Antibody mutations at the surface of an AMED_5909 family protein

The target is an AMED_5909 family protein from Allokutzneria, possibly a single domain of it. Its binding site is mostly helical, with a short loop, and mixes charged, polar and hydrophobic side chains.

Target sequence: MRRRDGWAVAMRSRTLLEARETLLRLRPAPHARPSEWHTYHQQTVEVYAQVAEVDTDHRHEALYWVSHVRQKLADVEQRLPRQRR

The starting binder is an antibody Fv: VH: QVQLVESGGGVVRPGRSLRLSCAASGFTFSAYIMNWVRQAPGKGLEWVAYILHMSSVKYYRDSVKGRFTISRDDSKNTLYLQMNSLRTEDTAVYYCARIVFLESKRTGGIGMQLVWGLGTTVTVSS VL: DIVMTQSPLSLSVTPGEPASISCRSSQSLVNSDGNTYLDWYLQKPGHSPQLLIYLVSNRLSGVPDRFSGSGSGTEYTLKISRVEAEDVGVYYCMQHMHSPFTFGQGTKLEIK

The predicted pose of the binder on its target:
């Protein structure tokens, strides 16, 4: 499911649609450990930040996702190093 | 409760530098895209720059590109604007602003609300 | 940069009468998703700007229904059906379809 190559593919996304599809494949299982979710959100922010720069027709949605995912990242960081949810 | 307080303004000669700060409180600063907007005396509003997060994408209006640098320190809840090679046309009140996104279920659009601080005055004169 | 041109630049209105402010953009503000990224701000005397209307016609929560926005493409209008004393200030249209975000030059509304 997740591989080092998967994140490289996500970071090369030229469109928001491409990014979203790749990020769905990289998504942790719902009950994955908080550290796995932290890594996923951290990397996802970088992907959407990059997309906002190159896919100008979808910049607003990409910027929305940057802010939205950064809130999720902050929420997960409150639970580290805690038990999983 | 949400507060954005700018500081670091002053009077300087052309060619000099200033660093503006914006102290944020009352919200999760790290989650928000931050901006600088300026207003020259008796003039309209002019967007200057925005920053997504500490290590990523910074946008500048052309007239300040290469001279101004936007940055943030999420651990200190502070936004910065480093202004180098100042010119008289940079004279303005500088506002920091955060972006709040407004979802429209009716149209599917994503609105962008700027929420502004108090402003700090920069005067560049000889 | 996208040029935003407002008309009129100054407006003097008798309380209770309507007001209309126009905004024209140098390029279309309509995105491929069908949404139009044009907002209206009010800067009351001595205050920072406040959002009134976003995406052409959506009133921000707490904005009176006497404010309405319309338009498409490159032409937009803000209307106030019955001006009140608290409505004085400078009105700005703003686009955020194209980088950098740009504002109109402002329309000062005064009470006669």
């Amino acid at each position: 499911m997740r591989r080092r190559d998967g994140w490289a593919v996500a970071m090369r996304s030229r469109t928001l649609l491409e990014a979203r599809e790749t990020l769905l494949r990289l998504r942790p299982a719902p009950h994955a450990r908080p550290s796995e979710w932290h890594t996923y959100h951290q990397q996802t922010v970088e992907v959407y930040a990059q997309v906002a720069e190159v896919d100008t027709d979808h910049r607003h949605e990409a910027l929305y996702w940057v802010s939205h995912v950064r809130q999720k990242l902050a929420d997960v960081e409150q639970r580290l190093p805690r038990q999983r949810r | 409760q949400v507060q954005l307080v700018e500081s670091g303004g002053g009077v300087v000669r052309p060619g000099r530098s200033l660093r503006l700060s914006c102290a944020a409180s009352g919200f999760t600063f790290s989650a928000y895209i931050m901006n600088w907007v300026r207003q020259a005396p008796g003039k309209g509003l002019e967007w200057v720059a925005y920053i997504l997060h500490m290590s990523s994408v910074k946008y500048y209006r052309d007239s300040v590109k290469g001279r101004f640098t936007i940055s943030r320190d999420d651990s200190k809840n502070t936004l910065y604007l480093q202004m180098n090679s100042l010119r008289t046309e940079d004279t303005a009140v500088y506002y920091c602003a955060r972006i709040v996104f407004l979802e429209s279920k009716r149209t599917g659009g994503i609105g962008m609300q700027l929420v502004w601080g108090l402003g700090t005055t920069v005067t560049v004169s000889s | 940069d996208i040029v935003m041109t407002q008309s009129p630049l100054s407006l003097s209105v008798t309380p209770g009468e309507p007001a209309s402010i126009s905004c024209r953009s140098s390029q279309s503000l309509v995105n491929s998703d069908g949404n139009t990224y044009l907002d209206w701000y009010l800067q009351k005397p001595g205050h920072s700007p406040q959002l009134l209307i976003y995406l052409v016609s959506n009133r921000l929560s707490g904005v009176p229904d006497r404010f309405s926005g319309s338009g498409s493409g490159t032409e937009y209008t803000l209307k106030i059906s019955r001006v009140e004393a608290e409505d004085v200030g400078v009105y700005y249209c703003m686009q955020h379809m194209h980088s950098p975000f740009t504002f109109g030059q402002g329309t000062k509304l005064e009470i006669k």

Residues are numbered sequentially along each chain. All structures and outcomes here are predictions from computer-modelled interfaces, not measurements.

Heavy-chain Ala31 hydrogen-bonds through its backbone to target Ser67 and touches target Arg70 and Gln71, while heavy-chain Phe101 rests against target Leu63, Tyr64 and Ser67. How would you characterise the impact of A31N with F101N on the bound state? It is predicted to be destabilised, and the starting design is retained. The variant cannot be placed reliably on the target. Losing the aromatic ring is a plausible cause, though either mutation could contribute.

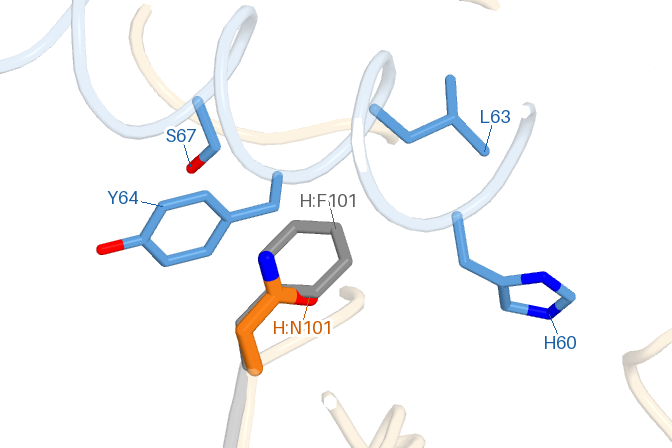
Heavy-chain F101N is overlaid on the earlier pose, with the old side chain gray, the new one orange and target His60, Leu63, Tyr64 and Ser67 blue. These views use one predicted model apiece and draw its polar contacts as dashes; the description keeps to bonds found in a majority of the models.

Light-chain Asp33 has no consistent target contact, and light-chain His96 hydrogen-bonds to target His60 through both backbone and side chain. Would you expect D33S with H96D to help the binder engage? Yes, the pair is predicted to help, and both are carried forward. Ser33 hydrogen-bonds to target His58, while Asp96 keeps the backbone bond and lies against target His60. Smaller polar side chains may fit these histidines better, but neither mutation can be credited alone.

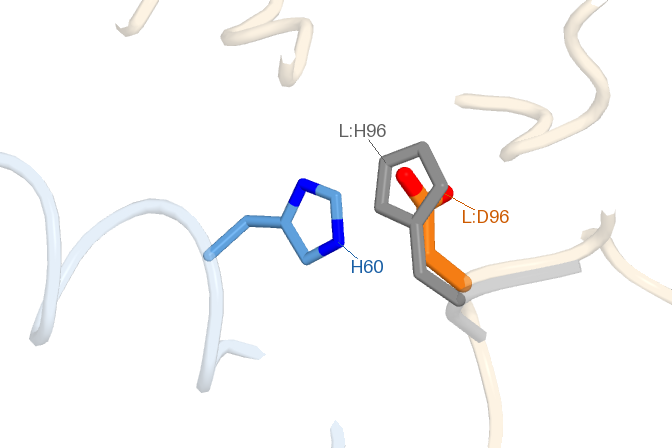
Light-chain H96D is shown beside target His60.

Heavy-chain Tyr50 only grazes target Leu63. Does Y50D weaken or strengthen the binder's grip? It weakens the predicted grip relative to the best design so far, and is dropped. Asp50 makes no lasting target contact. So small a change in contacts explains little, but the ring may support neighbouring binder loops, or a charge may be unwelcome near the leucine.

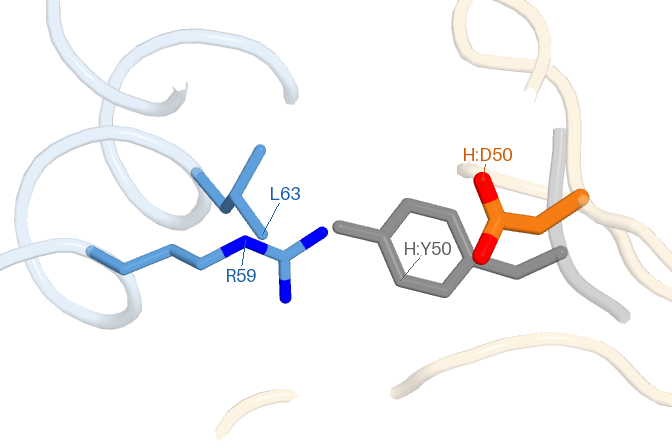
Heavy-chain Y50D is shown with target Arg59 and Leu63.

Light-chain Asn31 touches target Asp57 and hydrogen-bonds to its backbone, while light-chain Tyr37 leans on target His60 and hydrogen-bonds to target Glu61. Would N31H with Y37S be a step backward? Yes, predicted binding worsens greatly, and neither is kept. No dependable bound arrangement emerges. Serine is probably too short to replace the ring, and histidine may not reproduce the asparagine's bonding geometry.

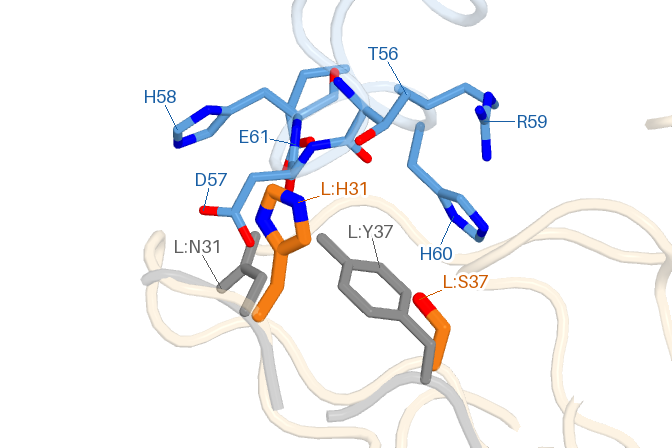
Light-chain N31H and Y37S are overlaid on the earlier pose beside target Thr56 through Glu61.

Heavy-chain Ala31 sits against target Arg70 and Gln71, its backbone bonded to target Ser67. What does A31H alone do to the bound state? The modelled complex is destabilised, so alanine stays. His31 still touches both neighbours and adds a hydrogen bond to target Gln71, but the backbone bond disappears. A small residue probably lets the binder's main chain approach the helix closely.

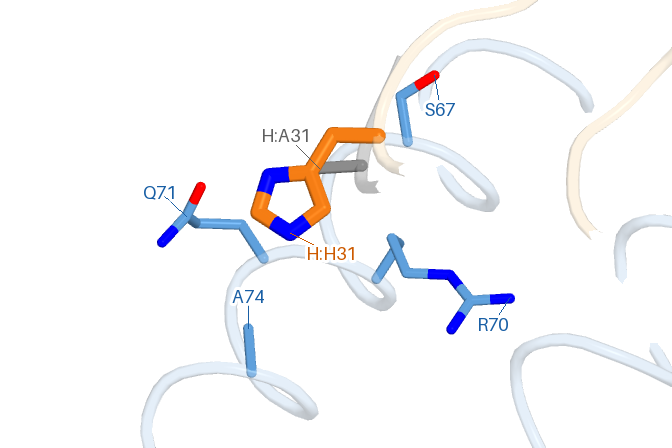
Heavy-chain A31H is shown with target Ser67, Arg70, Gln71 and Ala74.

Heavy-chain Tyr32 brushes target Ser67, and heavy-chain Phe101 covers target Leu63, Tyr64 and Ser67. Should Y32H with F101L help engagement? No, the pair is expected to hinder it and is set aside. His32 has no stable contact, and Leu101 reaches only target Leu63 and Tyr64. Elsewhere, the backbone of light-chain Asp96 gains a hydrogen bond to target Arg59, while heavy-chain Tyr59 loses one to target Glu53. Leucine may cover the helix less fully than a flat ring, although this step does not isolate it.

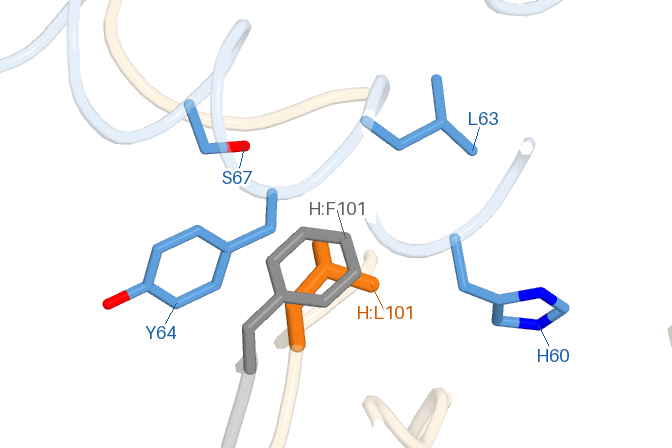
Heavy-chain F101L is shown with target His60, Leu63, Tyr64 and Ser67.

Light-chain Ser33 hydrogen-bonds to target His58, and light-chain Tyr37 contacts target His60 and Glu61. Does S33T with Y37K tighten or loosen the grip? It loosens the predicted grip sharply, and both are discarded. The variant's placement is uncertain. Lysine could in principle pair with the glutamate, but it lacks a flat face for the histidine, which may matter more than threonine's added methyl group.

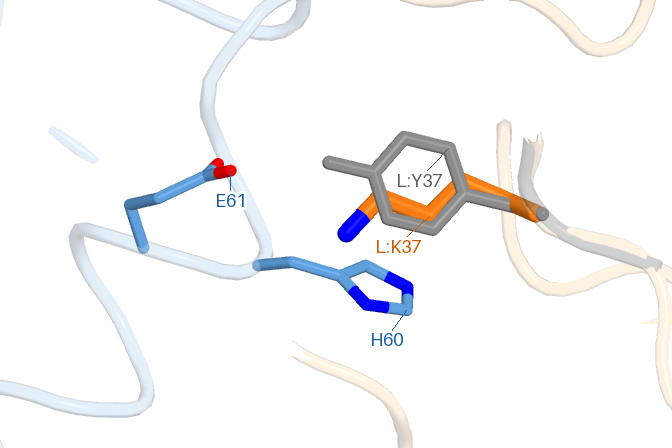
Light-chain Y37K is overlaid on the earlier pose beside target His60 and Glu61.

Light-chain Ser99 makes only glancing contact with target Arg59. Would S99R set the binder back? No, it is a predicted step forward and joins the best design so far. Arg99 forms a salt bridge with target Glu53 and lies along target Arg59, while heavy-chain Tyr59 loses its contacts with that glutamate. The new pairing apparently outweighs both this loss and the closeness of two positive charges.

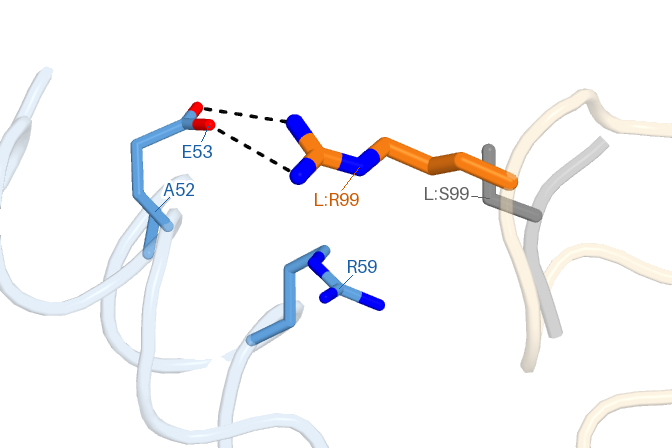
Light-chain S99R is shown with target Ala52, Glu53 and Arg59.

The backbone of heavy-chain Ser30 hydrogen-bonds to target Arg70, and heavy-chain Phe101 spans target Leu63, Tyr64 and Ser67. How does S30T with F101S affect the bound state? It is strongly destabilised in the prediction, so neither is adopted. Thr30 merely skims target Arg70 and Ala74, Ser101 touches only target Tyr64, and heavy-chain Ile110 loses its backbone bond to target His60. Lost hydrophobic coverage probably contributes, as may the missing hydrogen bonds.

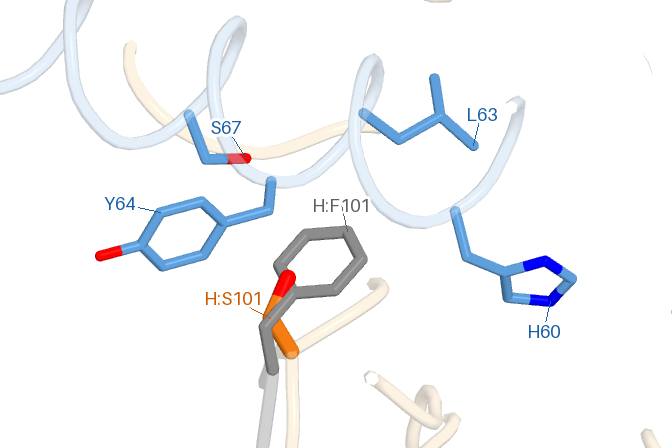
Heavy-chain F101S is shown with target His60, Leu63, Tyr64 and Ser67.

Heavy-chain Ile33 nestles against target Leu63. Would you expect I33Y to aid engagement? No, it is predicted to hinder it severely, and isoleucine stays. Tyr33 still touches the leucine, but the backbone bond from heavy-chain Ile110 to target His60 is lost. The larger ring may crowd the interface and displace the neighbouring binder loop.

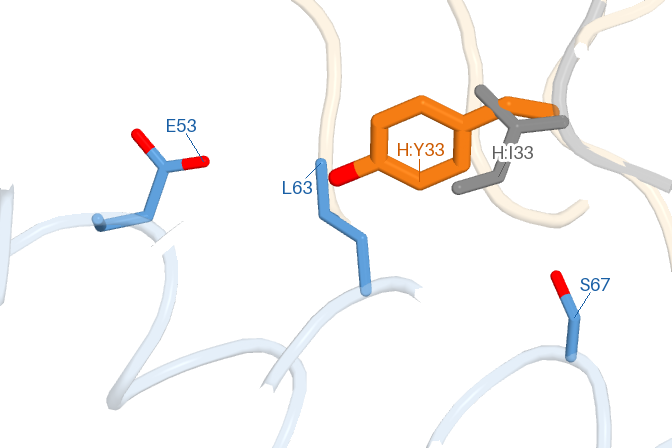
Heavy-chain I33Y is shown with target Glu53, Leu63 and Ser67.

Heavy-chain Leu52 contacts target Ala49 and Leu63, and light-chain Tyr37 rests on target His60. Does L52E with Y37T weaken or strengthen the grip? It greatly weakens the computed grip, and the pair is rejected. The binder adopts a different pose, in which Glu52 forms a salt bridge with target Arg20 and touches target Trp65, while Thr37 has no persistent partner. Placing a charge on a hydrophobic patch while removing a ring probably undermines the original fit.

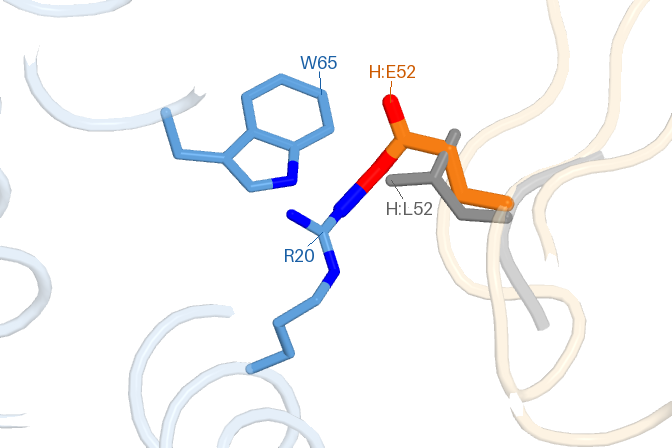
Heavy-chain L52E is shown near target Arg20 and Trp65, with the old binder overlaid on the new pose.

Heavy-chain Ser30 holds target Arg70 through a backbone hydrogen bond. Would S30E be a step backward? No, in predicted binding it is more like standing still, and serine remains. Glu30 preserves the bond and touches target Ala74, but approaches the negatively charged target Glu77. Added packing and repulsion may roughly cancel.

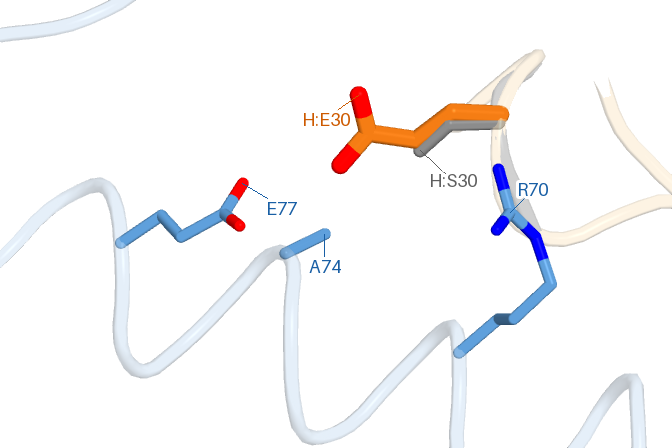
Heavy-chain S30E is shown with target Arg70, Ala74 and Glu77.

In the best design so far, light-chain Asp96 touches target His60 and hydrogen-bonds to it through backbone and side chain. How would you describe the effect of D96N on the bound state? Its predicted stability is essentially unaltered, and aspartate is retained. Asn96 makes the same contacts, suggesting that shape and hydrogen bonding matter more here than negative charge.

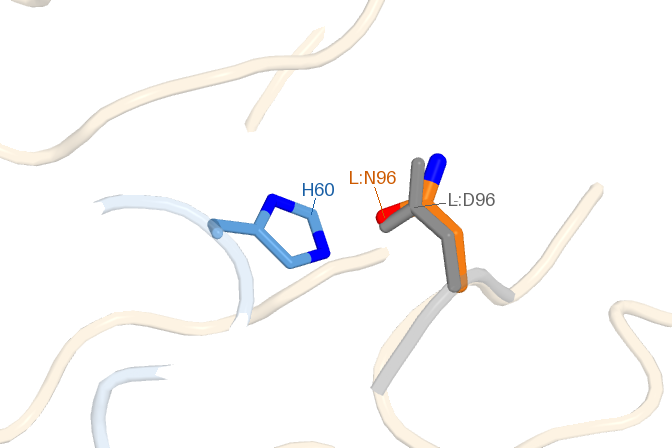
Light-chain D96N is shown beside target His60.

Light-chain Met97 hydrogen-bonds through its backbone to target Arg59. Should M97R help the binder engage? No, modelled engagement seems unaffected, so methionine stays. Arg97 instead bonds to the backbone of target Thr56 and forms a salt bridge with target Asp57. These gains may only repay the lost bond and the cost of drawing charged groups away from water.

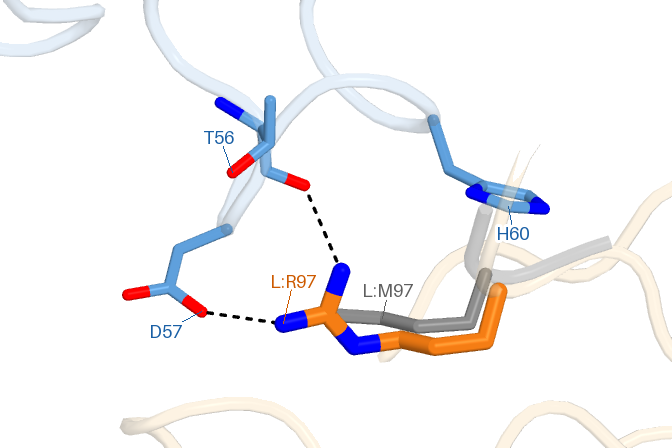
Light-chain M97R is shown with target Thr56, Asp57 and His60.

Heavy-chain Tyr32 lightly touches target Ser67, and heavy-chain His53 lies against target Arg70. Does Y32N with H53P loosen or tighten the grip? It tightens the predicted grip, and both are kept. Asn32 remains a marginal contact, while Pro53 meets target Val66 as well as Arg70. Heavy-chain Met54, Val57 and Met112 gain contacts with target Arg70, Ala49 and Leu63, respectively. Meanwhile, target Arg70 loses its bond to the heavy-chain Ser30 backbone and its salt bridge with heavy-chain Asp74. Proline may shape the loop for broader packing, though its effect cannot be separated from that of Y32N.

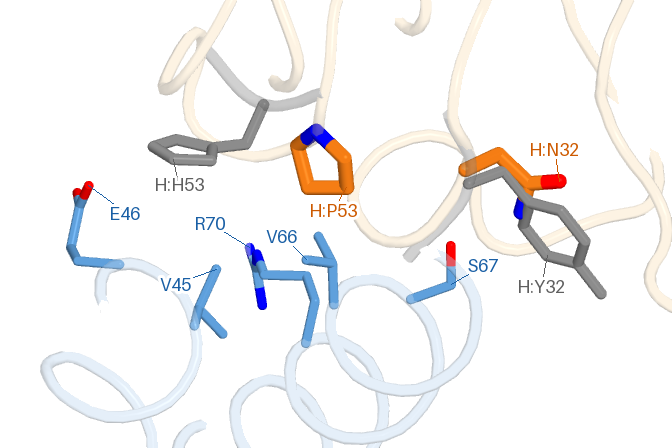
Heavy-chain H53P and Y32N are shown with target Val45, Glu46, Val66, Ser67 and Arg70.

The best design overall combines light-chain D33S, H96D and S99R with heavy-chain Y32N and H53P. Its interface is modelled with confidence, and its predicted binding is far better than that of the starting design.

Final sequence: VH: QVQLVESGGGVVRPGRSLRLSCAASGFTFSANIMNWVRQAPGKGLEWVAYILPMSSVKYYRDSVKGRFTISRDDSKNTLYLQMNSLRTEDTAVYYCARIVFLESKRTGGIGMQLVWGLGTTVTVSS VL: DIVMTQSPLSLSVTPGEPASISCRSSQSLVNSSGNTYLDWYLQKPGHSPQLLIYLVSNRLSGVPDRFSGSGSGTEYTLKISRVEAEDVGVYYCMQDMHRPFTFGQGTKLEIK

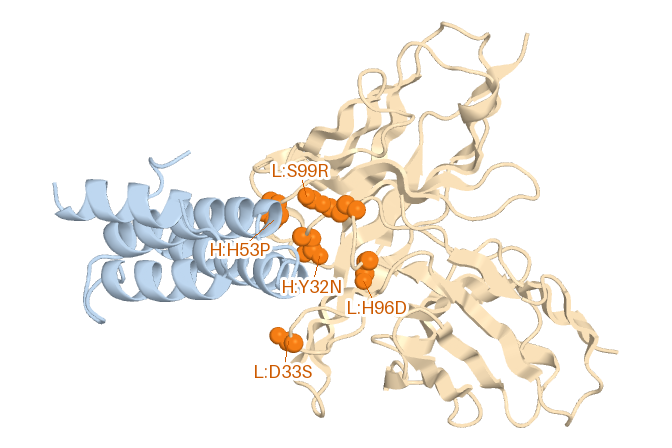
The whole final complex is shown with the target pale blue, the binder pale orange and side chains that differ from the start as orange spheres.

The predictions favour a close hydrophobic fit around target Leu63, supplied by heavy-chain Ile33, Leu52, Met112 and the aromatic Phe101. Farther along the helix, they favour a small heavy-chain Ala31 with its backbone bonded to target Ser67, and packing by heavy-chain Pro53 and Met54 against target Arg70. Around target His60, the preferred design offers the ring of light-chain Tyr37, aspartate or asparagine at light-chain position 96, and a backbone bond from heavy-chain Ile110. Small polar light-chain residues at positions 31 to 33 suit the target loop, and light-chain Arg99 complements target Glu53.

The predictions argue against extra bulk at heavy-chain positions 31 and 33, and against aspartate in place of heavy-chain Tyr50. They also disfavour replacing heavy-chain Phe101 or light-chain Tyr37, or putting glutamate at heavy-chain position 52, although that evidence comes only from paired mutations. An added hydrogen bond or salt bridge is best weighed against the packing and backbone bonds it displaces.